# Shaping an antibody against the NEAT domain of Listeria hemin/hemoglobin-binding protein 1

A tryptophan on a short helix is the landmark of this binding site, which also includes a histidine, tyrosines and a run of aspartates. The target is the NEAT domain of hemin/hemoglobin-binding protein 1 from Listeria monocytogenes serovar 1/2a, and the binder is an antibody Fv. All structures and binding effects here are computed predictions, not experimental findings.

Target sequence: LKDGTYSVDYTVIQGDSDSASMANDYFDKPATVTVNGGKSTVSLQVNHSKWITGLWVEGNAVSVTSKNASSDTRKVSFPVSTLSNPVNAKIKVDIDDDDLNYHHEYQIKLRFDEGSAKAL

Starting design: VH: EVQLVQSGAEVKKPGESLKISCKGSGYTLTNEFIGWVRQMPGKGLEWMGYINLDDSETRYSEKFKVQVTISADKSISTAYLQWSSLKASDTAMYYCARRGGGLLTLRVLAVWGQGTLVTVSS VL: DIVMTQTPLSLSVTPGQPASISCRSSQSYTDTLGYLQLHWYLQKPGQSPQLLIYEVFNRFSGVPDRFSGSGSGTDFTLKISRVEAEDVGVYYCMQRVKGLRTFGQGTKVEIK

Predicted structure:
Amino acid sequence: LKDGTYSVDYTVIQGDSDSASMANDYFDKPATVTVNGGKSTVSLQVNHSKWITGLWVEGNAVSVTSKNASSDTRKVSFPVSTLSNPVNAKIKVDIDDDDLNYHHEYQIKLRFDEGSAKAL
Amino acid sequence: EVQLVQSGAEVKKPGESLKISCKGSGYTLTNEFIGWVRQMPGKGLEWMGYINLDDSETRYSEKFKVQVTISADKSISTAYLQWSSLKASDTAMYYCARRGGGLLTLRVLAVWGQGTLVTVSS
Amino acid sequence: DIVMTQTPLSLSVTPGQPASISCRSSQSYTDTLGYLQLHWYLQKPGQSPQLLIYEVFNRFSGVPDRFSGSGSGTDFTLKISRVEAEDVGVYYCMQRVKGLRTFGQGTKVEIK
């Protein structure tokens, strides 16, 4: 992609297959991608923000750029090395709520659909 | 992909014991909560209780607390519903149900077994 | 000891017309994350219950957009904008409170 800002569709897939990850539901679509000097920075929103206690892309914790407590969402920003191949990531989910005690880390990948890119 | 398969229909007499099963299968089962629901003939759904297969924690609805035993065998991903002495009033369809396979439905009964009909008559 | 009351208990609908089912809980409840734990199920004739709507508003995967949920506090509604023959069955609301679950008595929907 040429330098600019784009709306880009994506899917969160499993770390070891092309199938959608269980975590995909937490990621709002589309993402915003800014290309500057051949470097890509992704901004996207996650829902159920209180349950997501860690998010790392290519080994680095994402930057939190805003939070909305009433919708339980947050926006995050992170660089990516490529949009052409799935990007390695990890997500930590922690939930304690009555009969649910759920604590898991997932290896995931972010698969961007470059063909969906729309200049903003 | 995720299924709950229940044991077959049972015809029993009052006073007999019974243990019915609900086996989970499929990938991505990371929190195996199995709940039980009763439906008496021509009636609605009634929550009976659940077991967490990971730690065997159980919780019963008050109505069923002394009427049934919920148990599990984690090694085969199977939950059980058991009576020590059946009554005619135990005649019903029994469903097992579990949480959804996606993270948004972890607290929601999204996957249901096919049901086990239990008939108790002399 | 939660009581879930559905109205009506039976509903006969001309195909293509809307339907509306009310569910009232004896107790208002949100979970520790602020979500309303009120869900809707359909039991088609001879089948197991299937999830339609979770957490008041959200359609489960594969559920047509003619189904919608609304409500707050103790009062909740399921709407079908245009009833089709495949929508026949008994509809249940269910509330989860501190891990315990209570179903409404059900609403039978038939085509006339």
């Amino acid at each position: 992609l040429k330098d600019g800002t784009y709306s880009v569709d994506y899917t969160v897939i499993q770390g070891d297959s092309d199938s959608a990850s269980m975590a995909n539901d937490y990621f709002d679509k589309p993402a915003t991608v800014t290309v500057n000097g051949g470097k890509s920075t992704v901004s996207l929103q996650v829902n159920h923000s209180k349950w997501i206690t860690g998010l790392w892309v290519e080994g680095n914790a994402v930057s939190v750029t805003s939070k909305n407590a009433s919708s339980d969402t947050r926006k995050v920003s992170f660089p990516v090395s490529t949009l052409s191949n799935p990007v390695n990531a990890k997500i930590k989910v922690d939930i304690d709520d009555d009969d649910l005690n759920y604590h898991h880390e997932y290896q995931i990948k972010l698969r961007f659909d470059e063909g969906s890119a729309k200049a903003l | 992909e995720v299924q709950l398969v229940q044991s077959g229909a049972e015809v029993k007499k009052p006073g007999e014991s019974l243990k019915i099963s609900c086996k989970g299968s499929g990938y991505t089962l990371t929190n195996e909560f199995i709940g039980w629901v009763r439906q008496m003939p021509g009636k609605g759904l009634e929550w009976m209780g659940y077991i967490n297969l990971d730690d065997s924690e159980t919780r019963y609805s008050e109505k069923f607390k002394v009427q049934v035993t919920i148990s599990a065998d984690k090694s085969i991903s199977t939950a059980y519903l058991q009576w020590s002495s059946l009554k005619a009033s135990d005649t019903a369809m029994y469903y097992c149900a579990r949480r959804g396979g996606g993270l948004l439905t972890l607290r929601v009964l999204a996957v249901w077994g096919q049901g086990t009909l239990v008939t108790v008559s002399s | 000891d939660i009581v879930m009351t559905q109205t009506p208990l039976s509903l006969s609908v001309t195909p293509g017309q809307p339907a509306s089912i009310s569910c009232r809980s004896s107790q208002s409840y949100t979970d520790t994350l602020g979500y309303l734990q009120l869900h809707w199920y359909l039991q088609k004739p001879g089948q197991s219950p299937q999830l339609l709507i979770y957490e008041v508003f959200n359609r489960f995967s594969g559920v047509p957009d003619r189904f919608s949920g609304s409500g707050s506090g103790t009062d909740f509604t399921l709407k079908i904008s245009r009833v089709e023959a495949e929508d026949v069955g008994v509809y249940y609301c269910m509330q989860r409170v501190k891990g315990l679950r209570t179903f409404g008595q059900g609403t039978k929907v038939e085509i006339k």

Heavy and light chain residues carry the prefixes H: and L:, and unprefixed residues belong to the target. Numbering is sequential along each chain. Each round makes one or more swaps in the baseline, the best design so far.

## Round 1

With lysine in place of H:Arg99, predicted binding is about the same as for the starting design. In CDR-H3, the arginine hydrogen bonds to the Asp99 backbone and rests against Leu100. Lysine keeps that bond and trades the Leu100 contact for a salt bridge to Asp99, while contacts with Tyr26 and His48 disappear further along the loop. Gains and losses may cancel, and the swap is dropped.

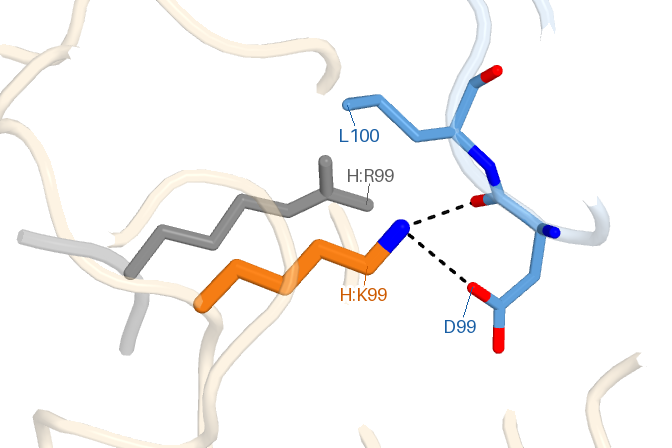
Lysine in place of H:Arg99 near Asp99 and Leu100, with the old side chain gray, the new one orange and target residues blue. In every panel, a dashed line is a polar contact in that particular model; some don't hold up in repeat predictions, and the text doesn't count them.

## Round 2

Valine in place of L:Gly99: essentially no change in predicted binding. This CDR-L3 glycine only grazes Asp98 and Asp99. Valine settles against Asp99, but H:Tyr50 loses its contact there, and a nonpolar group probably offers a carboxylate little. The baseline stands.

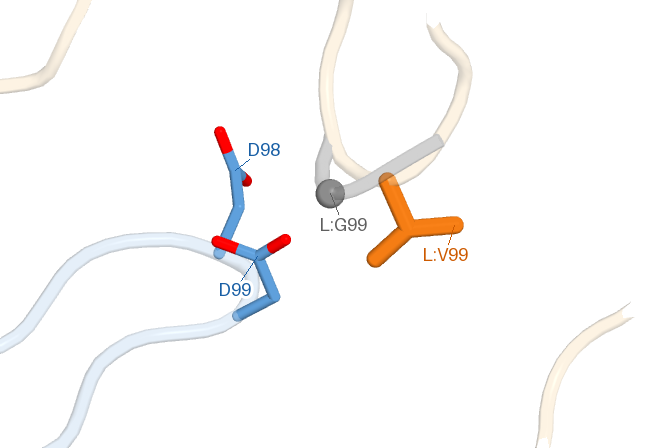
Valine in place of L:Gly99, beside Asp98 and Asp99.

## Round 3

A variant with glutamate in place of H:Gly101 and tyrosine in place of L:Leu33 is built from the baseline. It is predicted to be the stronger binder.

In CDR-L1, leucine lies against Lys50 and Trp51. Tyrosine keeps those contacts, extends to Ile95 and Asp96, and hydrogen bonds to the Asp96 backbone, while its own backbone bonds to Lys50. A ring with a polar tip plausibly suits this mixed surface. The CDR-H3 glutamate, like the glycine, only brushes Met22, but this round cannot separate the swaps' effects. Both are carried forward.

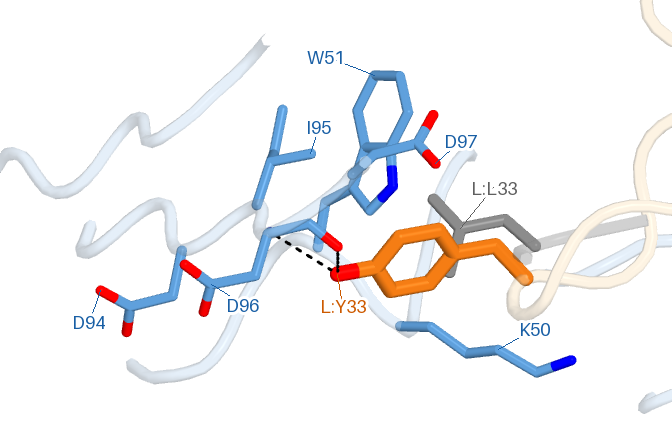
Tyrosine in place of L:Leu33, with Lys50, Trp51, Ile95 and Asp96.

## Round 4

With histidine in place of L:Tyr35, modelled binding is slightly stronger than for the baseline. Either ring at this CDR-L1 position contacts His48 and hydrogen bonds to Asp72. Histidine also meets Trp51, and L:Glu55 gains a hydrogen bond to His48. The smaller polar ring may fit this corner more closely, and it joins the baseline.

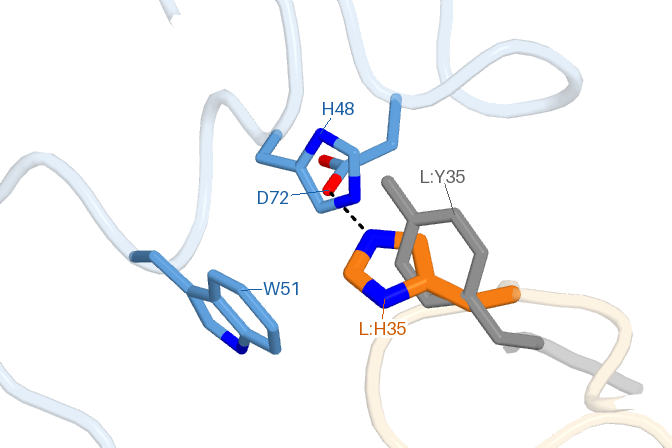
Histidine in place of L:Tyr35, among His48, Trp51 and Asp72.

## Round 5

Threonine in place of H:Arg107: a slightly worse binder in the prediction. The CDR-H3 arginine stretches across Trp51 and Leu100 and forms a salt bridge with Asp97. Threonine retains only Trp51, which suggests that it is too short to span the patch. Arginine stays.

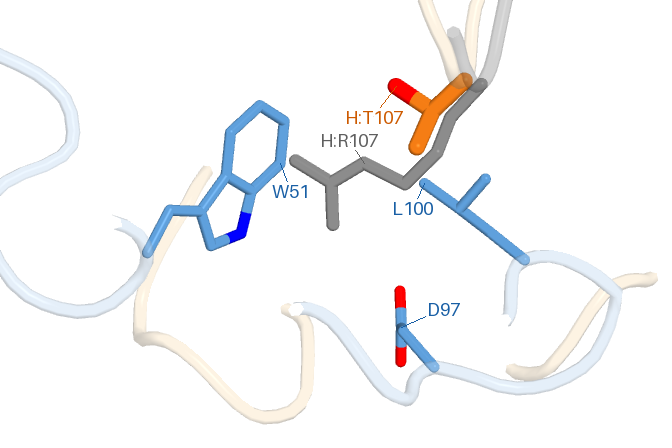
Threonine in place of H:Arg107, with Trp51, Asp97 and Leu100.

## Round 6

The variant with phenylalanine in place of H:Thr30 is computed to bind slightly more weakly than the baseline. Threonine, in CDR-H1, touches Leu100 and Tyr102. Phenylalanine exchanges Leu100 for Met22, while H:Leu29 loses Met22 and H:Leu103 loses Tyr106. The bulky ring seems to compete with its neighbors and is not kept.

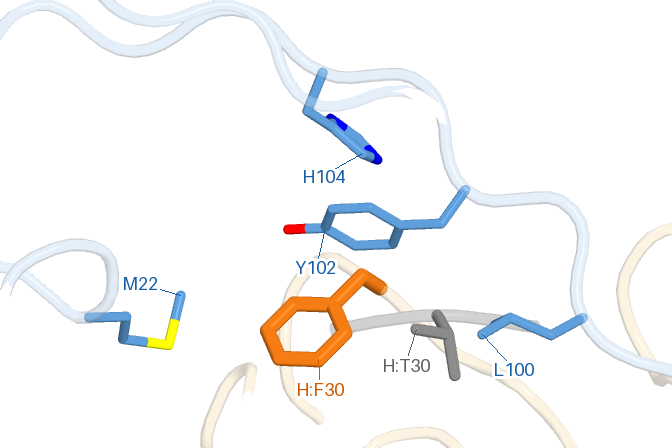
Phenylalanine in place of H:Thr30, near Met22, Leu100, Tyr102 and His104.

## Round 7

With tryptophan in place of H:Leu103, serine in place of H:Leu106, histidine in place of L:Glu55 and tyrosine in place of L:Arg96, predicted binding is far weaker than for the baseline.

The variant cannot be placed reliably on the target, so only the old contacts offer clues. In CDR-H3, H:Leu103 nestles among Met22, Ala23, Tyr26, Tyr102 and Tyr106, and H:Leu106 covers Leu100 and Tyr102. L:Glu55 in CDR-L2 hydrogen bonds to His48, and L:Arg96 in CDR-L3 forms salt bridges with Asp97 and Asp99. Packing and charge pairing may both suffer, but no single swap can be blamed. All are discarded.

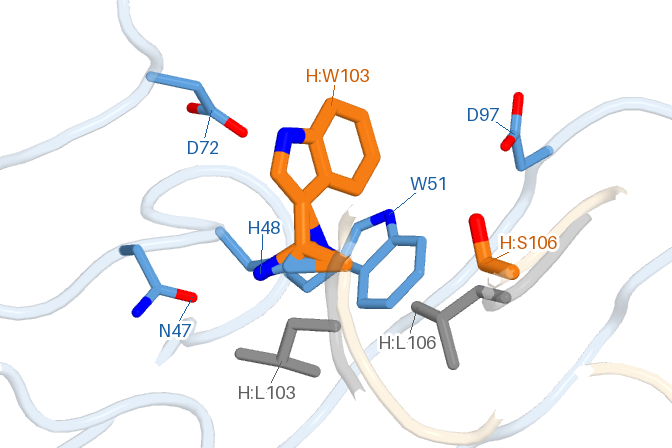
Tryptophan in place of H:Leu103 and serine in place of H:Leu106, with the old binder overlaid on the new pose near His48, Trp51 and Asp97.

## Round 8

Tyrosine in place of H:Phe33: a worse binder, as modelled. The CDR-H1 phenylalanine leans on Asp99. Tyrosine adds contact with Leu100 and hydrogen bonds to the backbones of Asp99, Leu100 and Asn101. However, H:Leu29 leaves Met22, and H:Thr30 trades Leu100 and Tyr102 for His104. The new bonds may not repay the cost of stripping water from the hydroxyl, though the contacts alone do not settle this. Phenylalanine stays.

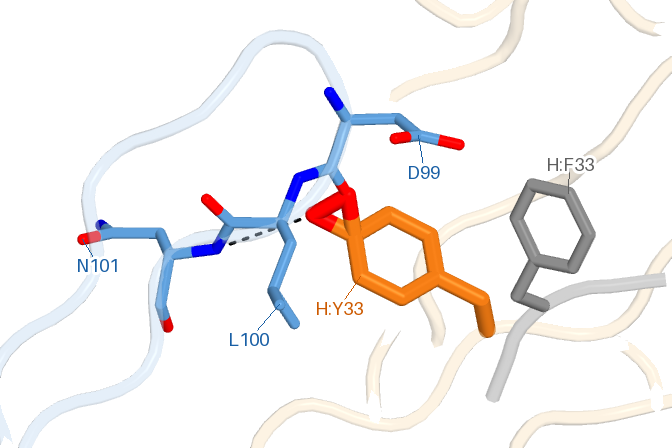
Tyrosine in place of H:Phe33, alongside Asp99, Leu100 and Asn101.

## Round 9

A variant with isoleucine in place of H:Leu103 and tyrosine in place of L:His35 is built from the baseline. It is expected to be the weaker binder.

Isoleucine keeps Met22 and Tyr26 but loses Ala23, Tyr102, Tyr106 and the backbone hydrogen bond to Tyr26. Its branch close to the main chain may constrain the loop. The tyrosine undoes round 4, giving up the Trp51 contact and the bond from L:Glu55 to His48. Either swap could contribute, and neither is kept.

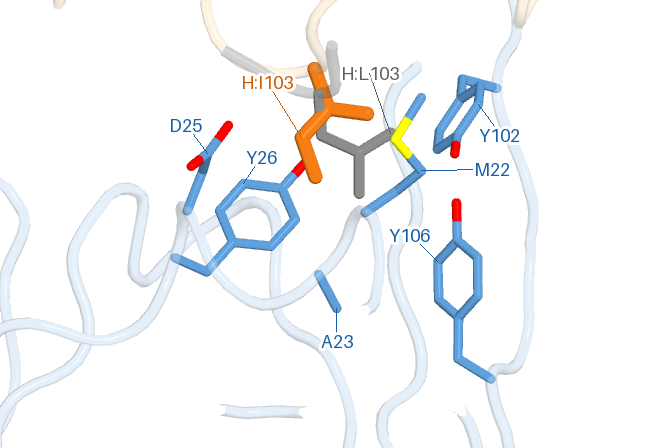
Isoleucine in place of H:Leu103, with Met22, Ala23, Tyr26, Tyr102 and Tyr106.

## Round 10

With glycine in place of H:Leu104, computed binding is about the same as for the baseline. This CDR-H3 leucine touches Asp25, Tyr26 and His48. Glycine instead hydrogen bonds to Asp25 through its backbone, and the H:Leu103 backbone gains bonds to Met22 and Asp25. Main-chain bonding appears to offset the lost packing. The baseline is unchanged.

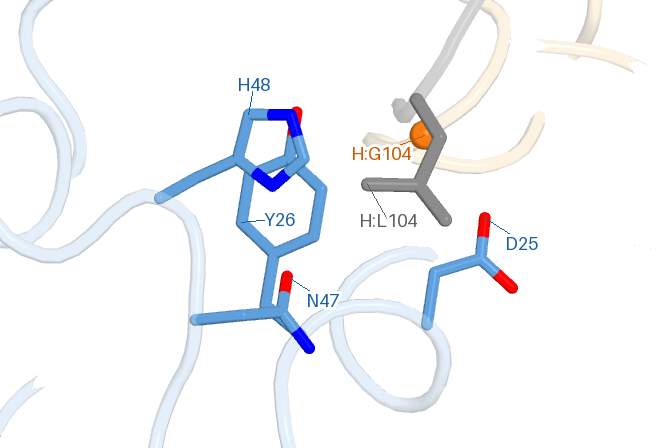
Glycine in place of H:Leu104, near Asp25, Tyr26 and His48.

## Round 11

Histidine in place of H:Arg59: a slightly worse predicted binder. The CDR-H2 arginine only skims Asp98, and histidine makes no lasting contact. Losing positive charge near the aspartates may matter, as may the packing lost by H:Leu29 and H:Thr30. The swap is set aside.

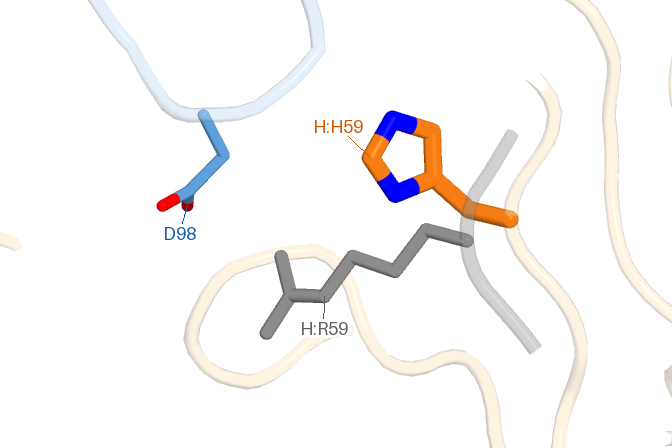
Histidine in place of H:Arg59, shown with Asp98.

## Round 12

This variant has aspartate in place of H:Gly102, glycine in place of H:Leu103, lysine in place of H:Leu104 and leucine in place of H:Thr105. It is predicted to bind more strongly than the baseline.

H:Gly103 gives up the leucine's broad packing, but its backbone keeps the hydrogen bond to Tyr26 and adds one to the Met22 backbone. H:Lys104 loses Tyr26, still lies against Asp25 and His48, and bonds to Asp25 through its backbone. At H:102, a faint contact shifts from Asp25 to Met22, while H:105 has no steady contact before or after. The reshaped CDR-H3 may fit its main chain better to the target, although no swap can be credited alone. All four enter the baseline.

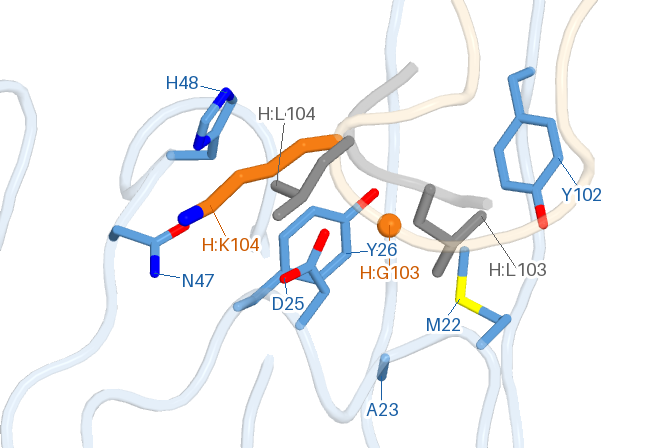
Glycine in place of H:Leu103 and lysine in place of H:Leu104, with Met22, Asp25, Tyr26 and His48.

## Round 13

With glutamine in place of H:Arg107, modelled binding is about the same as for the baseline. Glutamine still spans Trp51 and Leu100, and a hydrogen bond replaces the salt bridge to Asp97. Compared with threonine in round 5, this suggests that reach matters more than charge, though a new salt bridge from H:Lys104 to Asp25 may compensate. Arginine is retained.

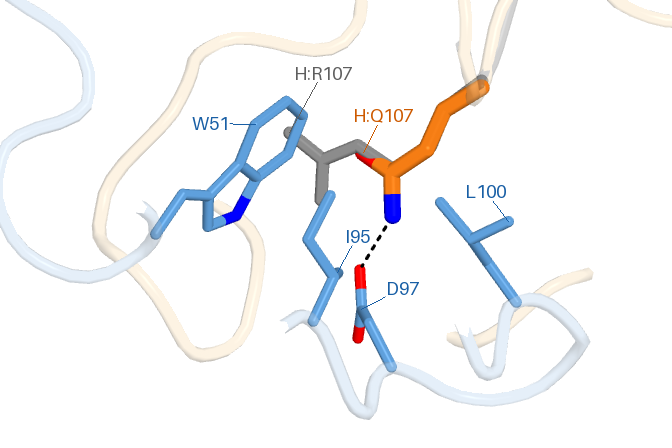
Glutamine in place of H:Arg107, beside Trp51, Asp97 and Leu100.

## Round 14

Leucine in place of L:Tyr33: no real change in expected binding. Leucine keeps Lys50 and Trp51 and adds His48, but loses Ile95, Asp97 and the bond to the Asp96 backbone. Tyrosine thus appears dispensable in this setting, a caution against crediting it alone for round 3. The baseline keeps it.

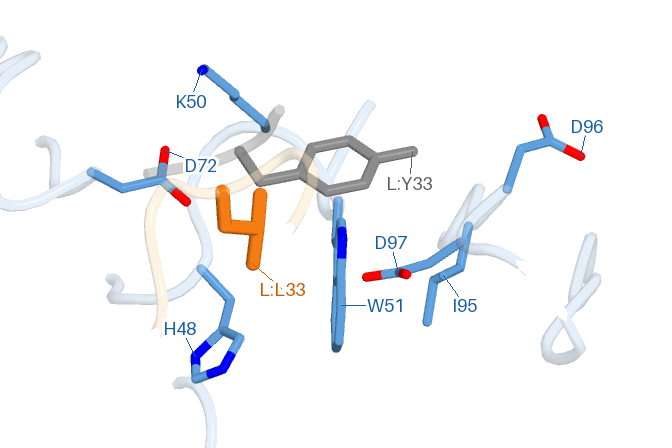
Leucine in place of L:Tyr33, with His48, Lys50, Trp51, Ile95 and Asp96.

## Round 15

A variant with proline in place of H:Thr30, asparagine in place of H:Gly103, asparagine in place of L:Tyr33 and lysine in place of L:Arg96 is built from the baseline. It is predicted to be by far the weaker binder.

No trustworthy model of the complex emerges. In the baseline, H:Thr30 only grazes His104, H:Gly103 bonds to Met22 and Tyr26, L:Tyr33 covers Lys50 and Trp51, and L:Arg96 pairs with Asp97 and Asp99. Adding proline and removing glycine could restrict the loops, asparagine offers less surface than tyrosine, and lysine lacks arginine's forked tip. The cause remains unresolved, and the baseline stands.

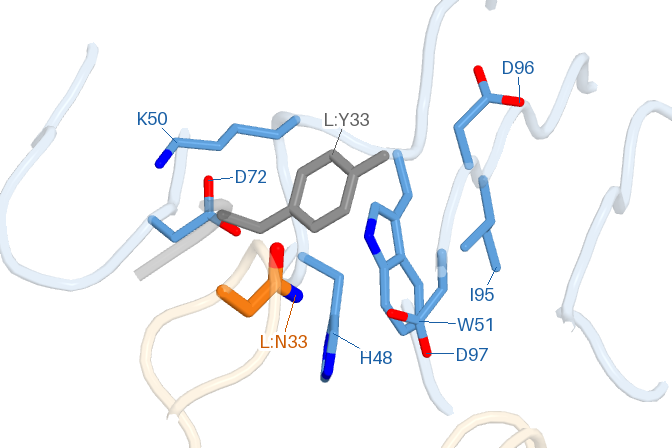
Asparagine in place of L:Tyr33, shown with Lys50, Trp51, Ile95 and Asp97.

## The resulting design

The best design comes from round 12 and includes the swaps of rounds 3 and 4. It is predicted to bind far better than the start, with a confidently modelled interface.

Final design: VH: EVQLVQSGAEVKKPGESLKISCKGSGYTLTNEFIGWVRQMPGKGLEWMGYINLDDSETRYSEKFKVQVTISADKSISTAYLQWSSLKASDTAMYYCARRGEDGKLLRVLAVWGQGTLVTVSS VL: DIVMTQTPLSLSVTPGQPASISCRSSQSYTDTYGHLQLHWYLQKPGQSPQLLIYEVFNRFSGVPDRFSGSGSGTDFTLKISRVEAEDVGVYYCMQRVKGLRTFGQGTKVEIK

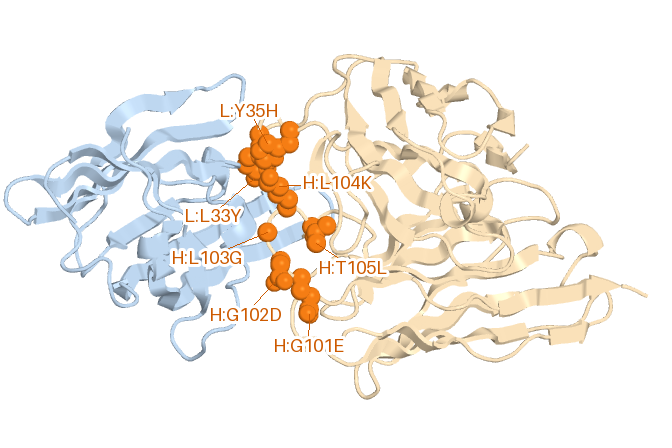
The whole final complex, with the target pale blue, the binder pale orange and side chains that differ from the start as orange spheres.

## What this target wants

The predictions favor positive side chains facing Asp97 and Asp99, supplied by L:Arg96, L:Arg101, H:Arg99 and H:Arg107. Lysine serves about as well at H:99, as does the long, polar glutamine at H:107. Around His48 and Trp51, they favor histidine at L:35 and either tyrosine or leucine at L:33, with L:Glu55 bonding to His48. Near Met22, Asp25 and Tyr26, the preferred CDR-H3 makes backbone hydrogen bonds through H:Gly103 and H:Lys104, while H:Leu106 provides nonpolar contact with Tyr102.

The predictions disfavor a short threonine at H:107, a bulky ring at H:30, a hydroxyl on H:Phe33 and histidine at H:59. Replacing L:Arg96 also calls for caution: both variants that lack it are predicted to bind far more weakly, although neither isolates its role.